The target was ureidoglycolate lyase from Cocleimonas.

Target sequence: MIELTAKPLTAQAFSAFGDVVDIESASKTFSMNYDMATRYYDLADIDVNDNGGNTCISLVKSKAVKLPFEATMMEYHPFGSQLFHPLGNIPFLILVAPPAEKLDIDKLELFISNGRQGVNYRKGAWHHYLIPLQEDSDFIVVDHIADDDNCVETELDTKVVLKL

Starting minibinder sequence: STLAEDEAELAELEMTLSMQEFLRGFFQSKLAQAQEELANGEGSAEDNRKAIEKNRSLLEFLSESMPETRAKMAEARARIAAN

Structure prediction before any mutation:
Amino acid sequence: MIELTAKPLTAQAFSAFGDVVDIESASKTFSMNYDMATRYYDLADIDVNDNGGNTCISLVKSKAVKLPFEATMMEYHPFGSQLFHPLGNIPFLILVAPPAEKLDIDKLELFISNGRQGVNYRKGAWHHYLIPLQEDSDFIVVDHIADDDNCVETELDTKVVLKL
Amino acid sequence: STLAEDEAELAELEMTLSMQEFLRGFFQSKLAQAQEELANGEGSAEDNRKAIEKNRSLLEFLSESMPETRAKMAEARARIAAN
């Protein structure tokens, strides 16, 4: 049995798995629209063009989970990155492992978003589906669309329990 | 463990506790909102009862994990002080 306690989502800690969509991740910050707006620039590297793929934007409405949560599967997307950003400032858990041909359960890491941060999973990074902690949790998703099969799943053969 | 390792561990635990405190405030706010709506007959009573139950469970979970984080911080501080 593996128990994982969530740690704060930061770009440095998440760097092996992808990008953190957060104002603190901006490469530069500047005023625009006659000082009516501030732009936090270049937060994520969207990588969706394998197999002649294109950008797909979706909205996802997700159910809340109950803690402690037992994770039973992980997945990755071999042909594209996948961005999830919450709408409505909703905290959610993020379970990941670095890209590898086979999931290395000893490299699982658990993060918690404060609801003002999203993630962009790097192509091939292992992750669990959305794990929000409030009902009616909505996300914008930016990922790969092509005529291919862009999801590889594996079952966990060890009990993995997620905690705050 | 080295002094540098203990100091890094303490910094990570401090960030974790800060996030746990934020989450506790967030869940307390959601609980209070659902309780007020239920009391005023606003929105769906079933949805508000579900929100109350879920946020109470999350708060109970944090009430168990936050002391554990604090205990780990105390242990790291003791190792730093002994160096």
């Amino acid at each position: 049995m593996i128990e994982l306690t969530a740690k704060p989502l930061t770009a440095q800690a998440f760097s092996a798995f992808g990008d953190v969509v957060d104002i603190e991740s901006a490469s530069k910050t500047f005023s625009m629209n006659y000082d009516m707006a501030t732009r936090y620039y270049d937060l994520a590297d969207i990588d969706v063009n394998d197999n002649g793929g294109n950008t797909c934007i979706s909205l996802v409405k997700s159910k809340a989970v109950k803690l402690p949560f037992e994770a039973t599967m992980m997945e990755y997307h071999p042909f594209g990155s996948q961005l999830f950003h919450p709408l409505g400032n909703i905290p959610f858990l993020i379970l990941v492992a670095p890209p590898a041909e086979k999931l290395d359960i000893d490299k699982l890491e658990l993060f918690i978003s404060n609801g003002r941060q999203g993630v962009n999973y790097r192509k091939g990074a292992w992750h669990h589906y959305l794990i929000p902690l409030q009902e009616d949790s909505d996300f914008i998703v930016v990922d790969h669309i092509a005529d291919d099969d862009n999801c590889v799943e594996t079952e966990l053969d060890t009990k993995v329990v997620l905690k705050l | 463990s080295t002094l540098a390792e203990d100091e890094a561990e303490l910094a990570e635990l401090e960030m974790t506790l800060s996030m746990q405190e934020f989450l506790r405030g967030f869940f307390q706010s959601k609980l209070a909102q659902a309780q007020e709506e239920l009391a005023n007959g606003e929105g769906s009573a079933e949805d508000n009862r579900k929100a109350i139950e879920k946020n109470r469970s999350l708060l109970e979970f944090l009430s168990e994990s936050m002391p554990e984080t604090r205990a780990k911080m105390a242990e790291a501080r003791a190792r730093i002080a002994a160096n």

All structures and binding outcomes described here were computed, and none was tested by experiment.

In round 1, the binder mutations E12D and F26M left predicted binding essentially unchanged. The shorter D12 lost the salt bridge to target K7, and M26 kept the phenylalanine's contact with target P91 but not with Q134. Neither lost contact appeared essential. The starting design remained the parent, the best design so far and the basis for the next round.

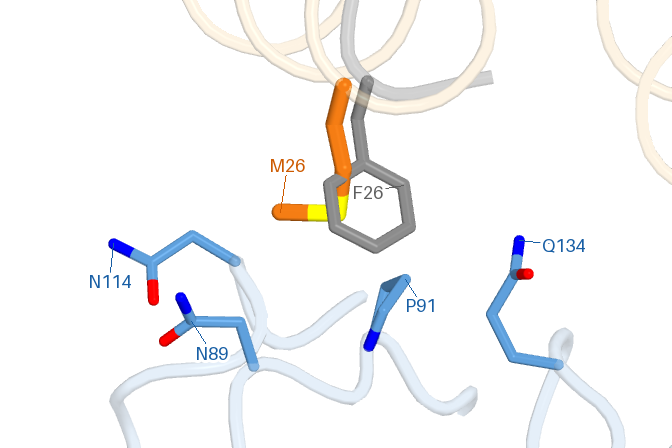
F26M near target N89, P91, N114 and Q134, with the old side chain in gray, the new one in orange and target residues in blue. Each close-up shows one of several predicted models, with close polar atoms joined by dashes; the text counts only contacts that most of the models share.

Round 2 combined F26Y with S57A and ranked about level with the parent, which was retained. Y26 still lay against target P91 and Q134 and added a hydrogen bond to the backbone of target N89, without evident benefit. Binder position 57 made no lasting contact in either form.

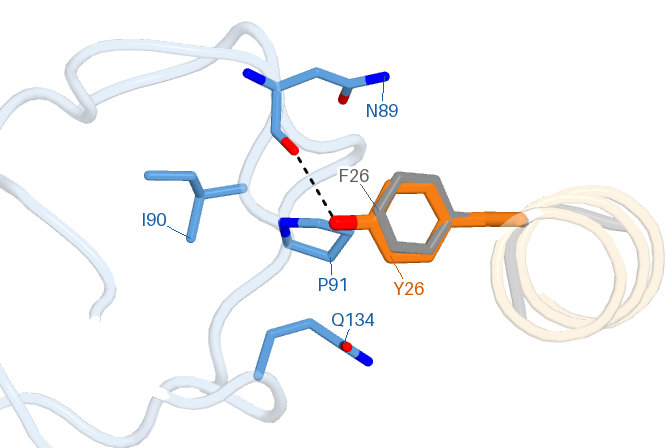
F26Y beside target N89, I90, P91 and Q134.

With F22L and L23D in round 3, predicted binding was greatly reduced. In the parent, F22 rested on target N114, and L23 sat among target P91, I112 and L164. The variant could not be placed reliably, plausibly because burying a carboxylate in that nonpolar patch is costly, although F22L may have contributed.

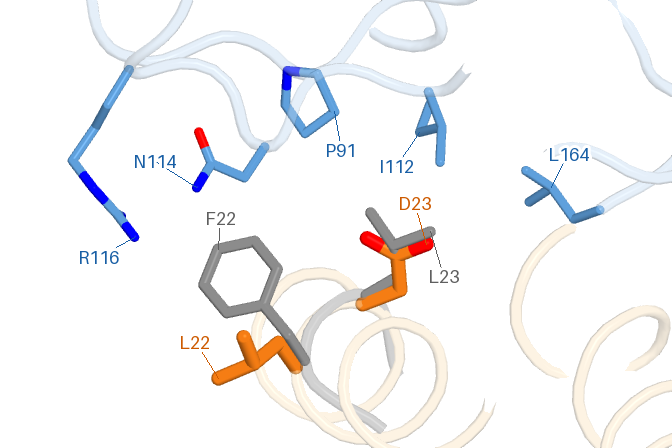
L23D and F22L overlaid on the parent's pose, with target P91, I112, N114, R116 and L164.

The round 4 pair, M19N and F27L, ranked far lower. Binder M19 had spanned target P8, I112 and N114, while F27 had touched target L164. No dependable complex emerged. Both replacements offered less nonpolar surface, a possible cause.

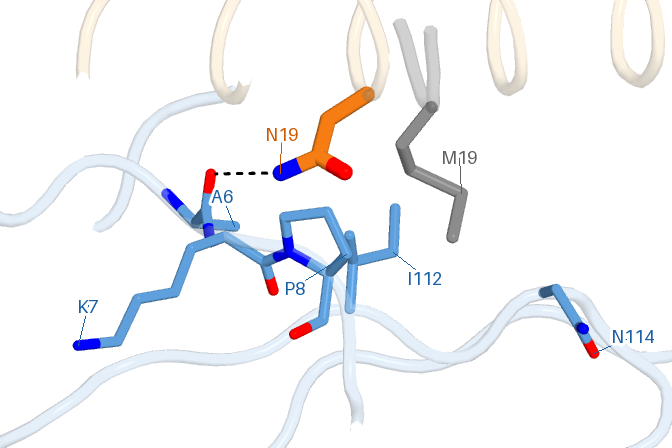
M19N with target K7, P8, I112 and N114.

M15Y and F22W, in round 5, gave a poorer predicted binder. Y15 kept the methionine's contact with target P8 and also reached T10, and W22 stayed on target N114. These contacts did not explain the decline.

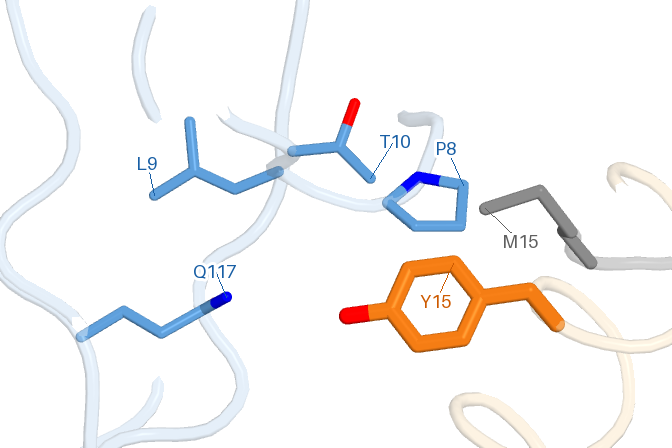
M15Y near target P8, L9, T10 and Q117.

Round 6 introduced L23F and E68N, which the calculation strongly disfavored. Binder E68 had only grazed target K163, whereas L23 had occupied the nonpolar patch around target P91. The variant's binding mode was uncertain. A rigid aromatic ring may have fitted that patch poorly, but it was not tested alone.

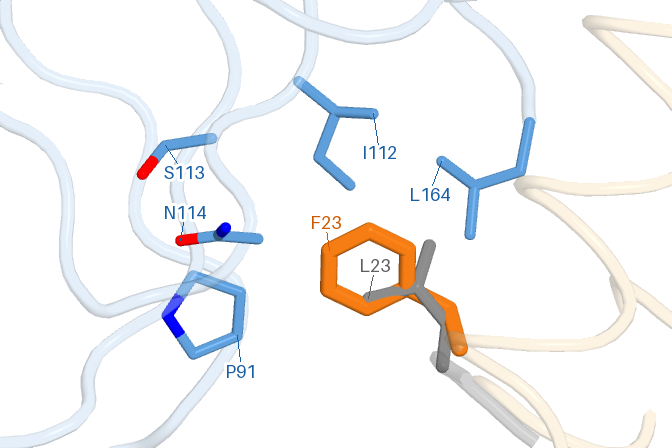
L23F among target P91, I112, N114 and L164.

In round 7, Q20M and L58R sharply reduced predicted binding. Binder Q20 had made only glancing contact with target L164, while L58, on the second helix, had packed against target L67 and L133. The variant had no reliable pose, and a charged arginine would be expected to suit those leucines poorly.

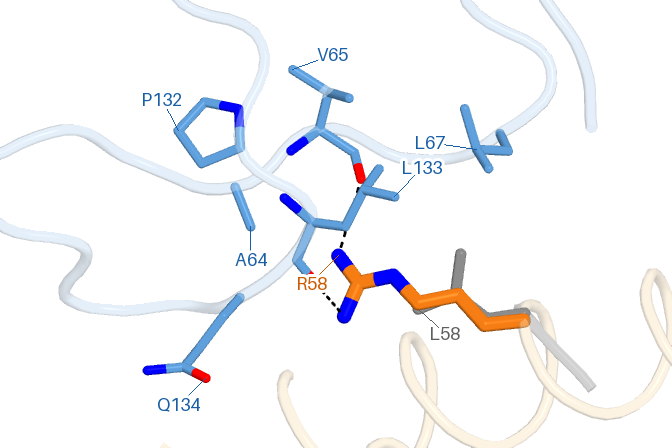
L58R with target A64, L67, L133 and Q134.

L23I and L62V followed in round 8 and ranked far below the parent. Both binder leucines had contacted target L164, and no convincing complex was obtained without them. Because the replacements were still hydrophobic but branched closer to the backbone, shape or helix stability may have mattered at one or both sites.

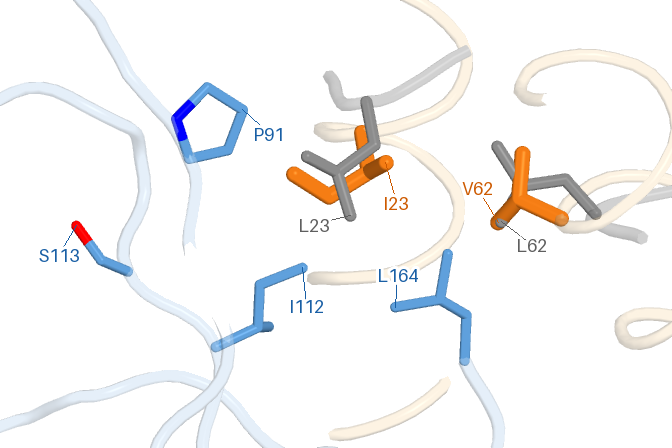
L23I and L62V beside target P91, I112, S113 and L164.

Round 9 paired E12I with L23Q and produced a much poorer predicted binder. Isoleucine could not keep the salt bridge to target K7, and glutamine brought a polar amide to the position facing target P91, I112 and L164. The variant's placement was unresolved. Loss of that salt bridge had been tolerated in round 1, which cast suspicion on L23Q without isolating it.

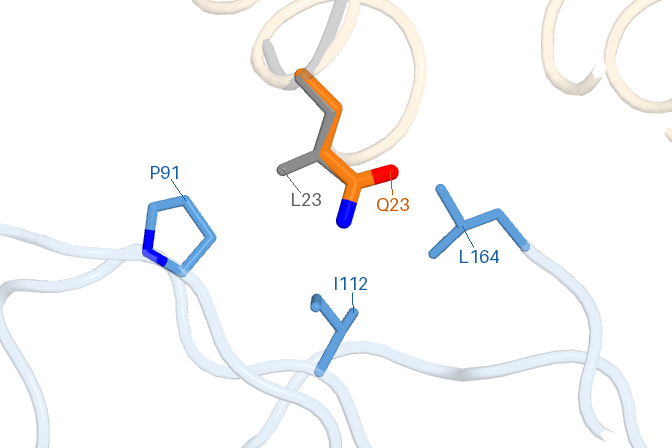
L23Q superimposed on the parent's pose, with target P91, I112 and L164.

In round 10, E12D and K54L greatly improved predicted binding. D12 again gave up the salt bridge to target K7. On the second helix, K54 had packed against target E135 and formed a salt bridge with it, whereas L54 lay against target A64 and Q134. Elsewhere, binder F27 lost contact with target L164, and binder D47 came close to the like-charged target D136. Nonpolar packing at position 54 may have been worth more than an ion pair, since E12D had brought no gain alongside F26M, but K54L was never tested alone. Both mutations were carried forward in the new parent.

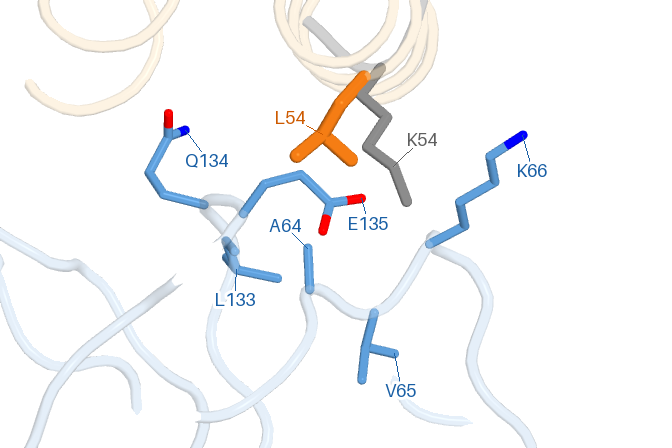
K54L near target A64, K66, Q134 and E135.

L54V and L58F, in round 11, were heavily disfavored relative to this parent. Binder L54 had contacted target A64 and Q134, and L58 had contacted target L67 and L133. The variant yielded no trustworthy pose. Valine may have been too short, or phenylalanine too bulky, for these adjoining sites.

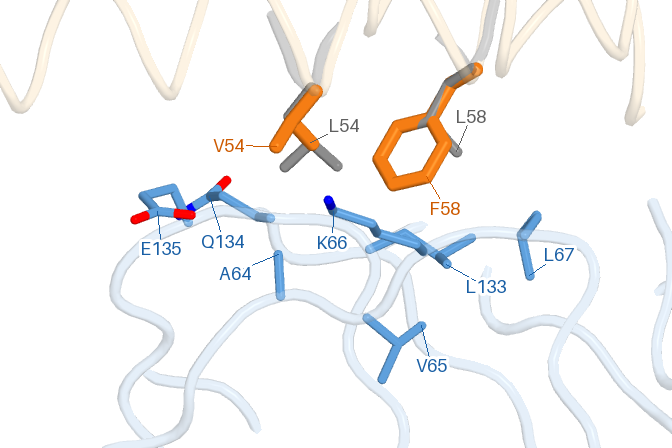
L58F and L54V with target A64, L67, L133 and Q134.

Round 12 tested M15F with L62F, and the variant ranked far lower. F15 added target T10 to the existing P8 contact, and F62 remained on target L164. However, binder L23 shifted from target L164 to I112, and binder S65 lost its hydrogen bond to the L164 backbone. Binder F27 also reached target P91, and D47 moved away from target D136. The rearrangement suggested crowding around target L164 by the larger F62.

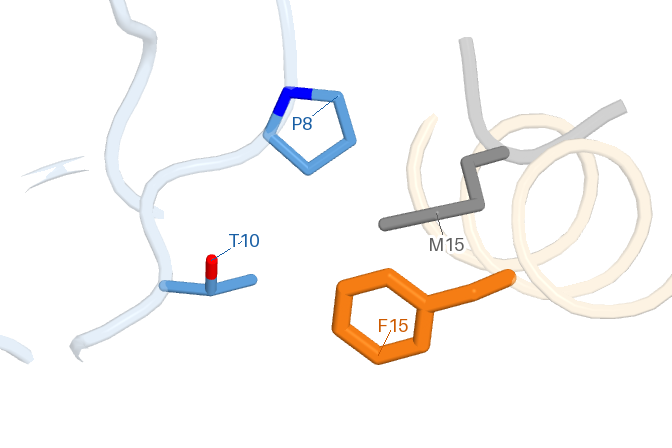
M15F beside target P8 and T10.

After F22H and E53A in round 13, predicted binding was about the same. H22 preserved the packing on target N114 and added a hydrogen bond to its backbone, while A53 lost the glutamate's salt bridge to target K66. The effects may have been small or may have offset each other. Neither mutation was kept.

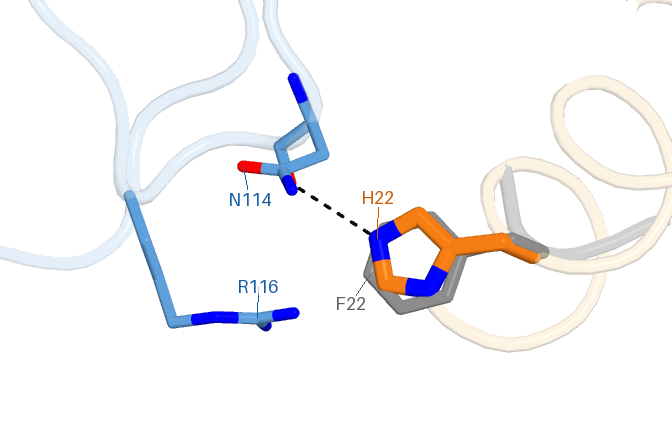
F22H with target N114 and R116.

E53W and S65D made the round 14 variant a far poorer predicted binder. The mutations removed the charge that paired with target K66 and the hydroxyl that bonded to the backbone of target L164. No reliable complex was modelled. As round 13 had tolerated losing the salt bridge, the bulk of tryptophan or aspartate's inability to donate a side-chain hydrogen bond seemed likelier causes.

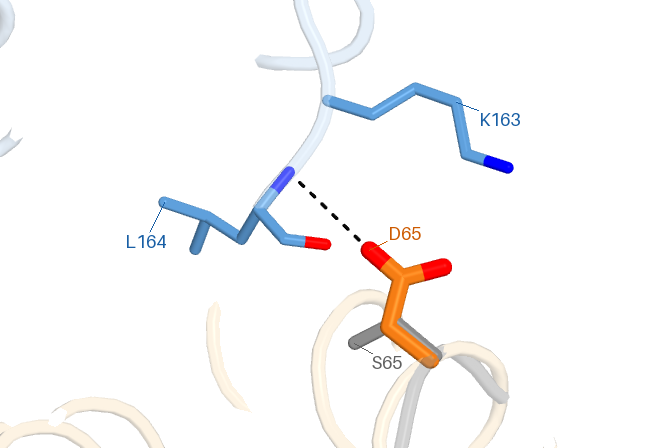
S65D near target K163 and L164.

In round 15, M19W with F22N reduced predicted binding. W19 kept the methionine's contacts with target P8 and N114 and extended to L9, I112 and S113, but N22 no longer held on to target N114. The broader footprint may have been a poor fit, or may have failed to compensate for the missing ring at position 22.

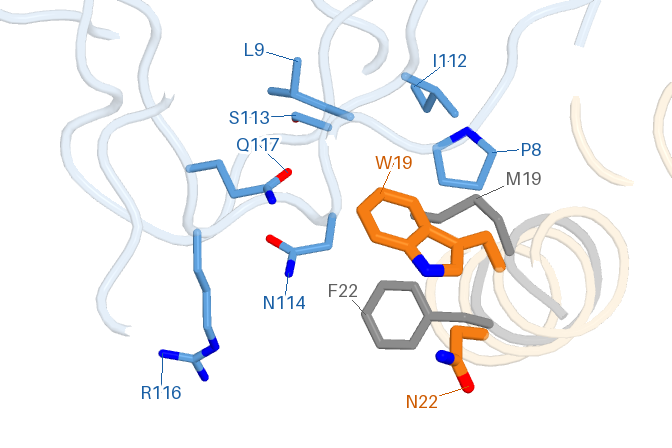
M19W and F22N among target P8, L9, I112, S113 and N114.

Round 16 brought F26I and L62I, a pair strongly disfavored by the calculation. Binder F26 had covered target N89, P91 and Q134, whereas I26 reached only P91. I62 stayed on target L164, which binder F27 also regained. Since M26 had tolerated a similarly small footprint in round 1, lost contacts alone were an incomplete explanation, and β-branching in either helix may have contributed.

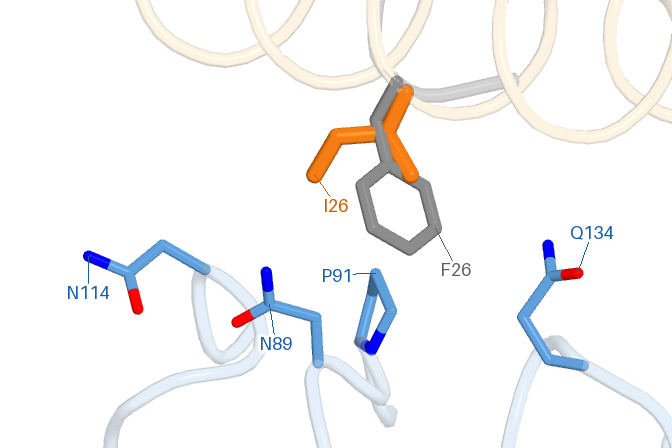
F26I with target N89, P91, N114 and Q134.

With F22Y and F61Q, the round 17 variant ranked far higher than the parent. Y22 kept an aromatic ring on target N114 and added a hydrogen bond to target R116, which a tyrosine hydroxyl can accept. Binder F61 had touched target L67, P68, K163 and L164, while Q61 retained only L67. Binder F27 gained contact with target L164 as L23 lost it, and binder M15 left target P8. The new hydrogen bond, repacking around the smaller Q61, or both could have accounted for the gain. Both mutations were kept.

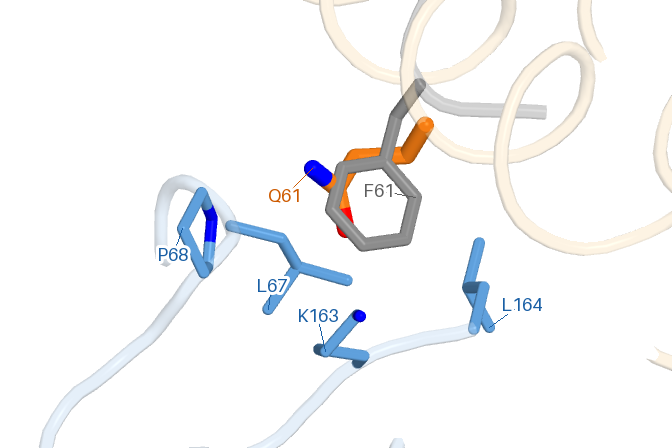
F61Q beside target L67, P68, K163 and L164.

The best design overall was that of round 17, carrying E12D, F22Y, K54L and F61Q. It ranked far higher than the starting design, and its interface was predicted with confidence.

Final sequence: STLAEDEAELADLEMTLSMQEYLRGFFQSKLAQAQEELANGEGSAEDNRKAIELNRSLLEQLSESMPETRAKMAEARARIAAN

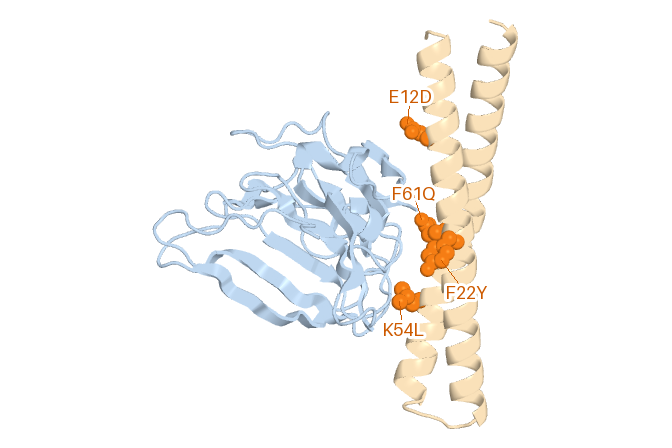
The final complex, with the target in pale blue, the binder in pale orange and the side chains changed by E12D, F22Y, K54L and F61Q as orange spheres.

Against this target, the predictions favored closely fitted hydrophobic side chains on both helices, bordered by hydrogen bonds. On the binder's first helix, these were M19 on target P8 and N114, L23 on target P91, F26 across target N89, P91 and Q134, and F27 on target L133 and L164. Tyrosine at binder position 22 combined packing on target N114 with a hydrogen bond to R116. On the second helix, leucines were favored at 54 (against target A64 and Q134), 58 (L67 and L133) and 62 (L164). Binder N55 and S65 supplied hydrogen bonds to target Q134 and the L164 backbone, respectively. The salt bridges to target K7, K66 and E135 appeared dispensable, as did the aromatic ring at binder position 61.

Because mutations came in pairs, the cautions for single positions are inferences. The calculation disfavored variants with polar or charged residues at binder positions 19, 23 or 58, aromatic rings at 15, 19, 23, 58 or 62, β-branched residues at 23, 26, 54 or 62, or aspartate at 65. It favored preserving the shape of the leucine-rich interface over adding bulk to reach more of the target.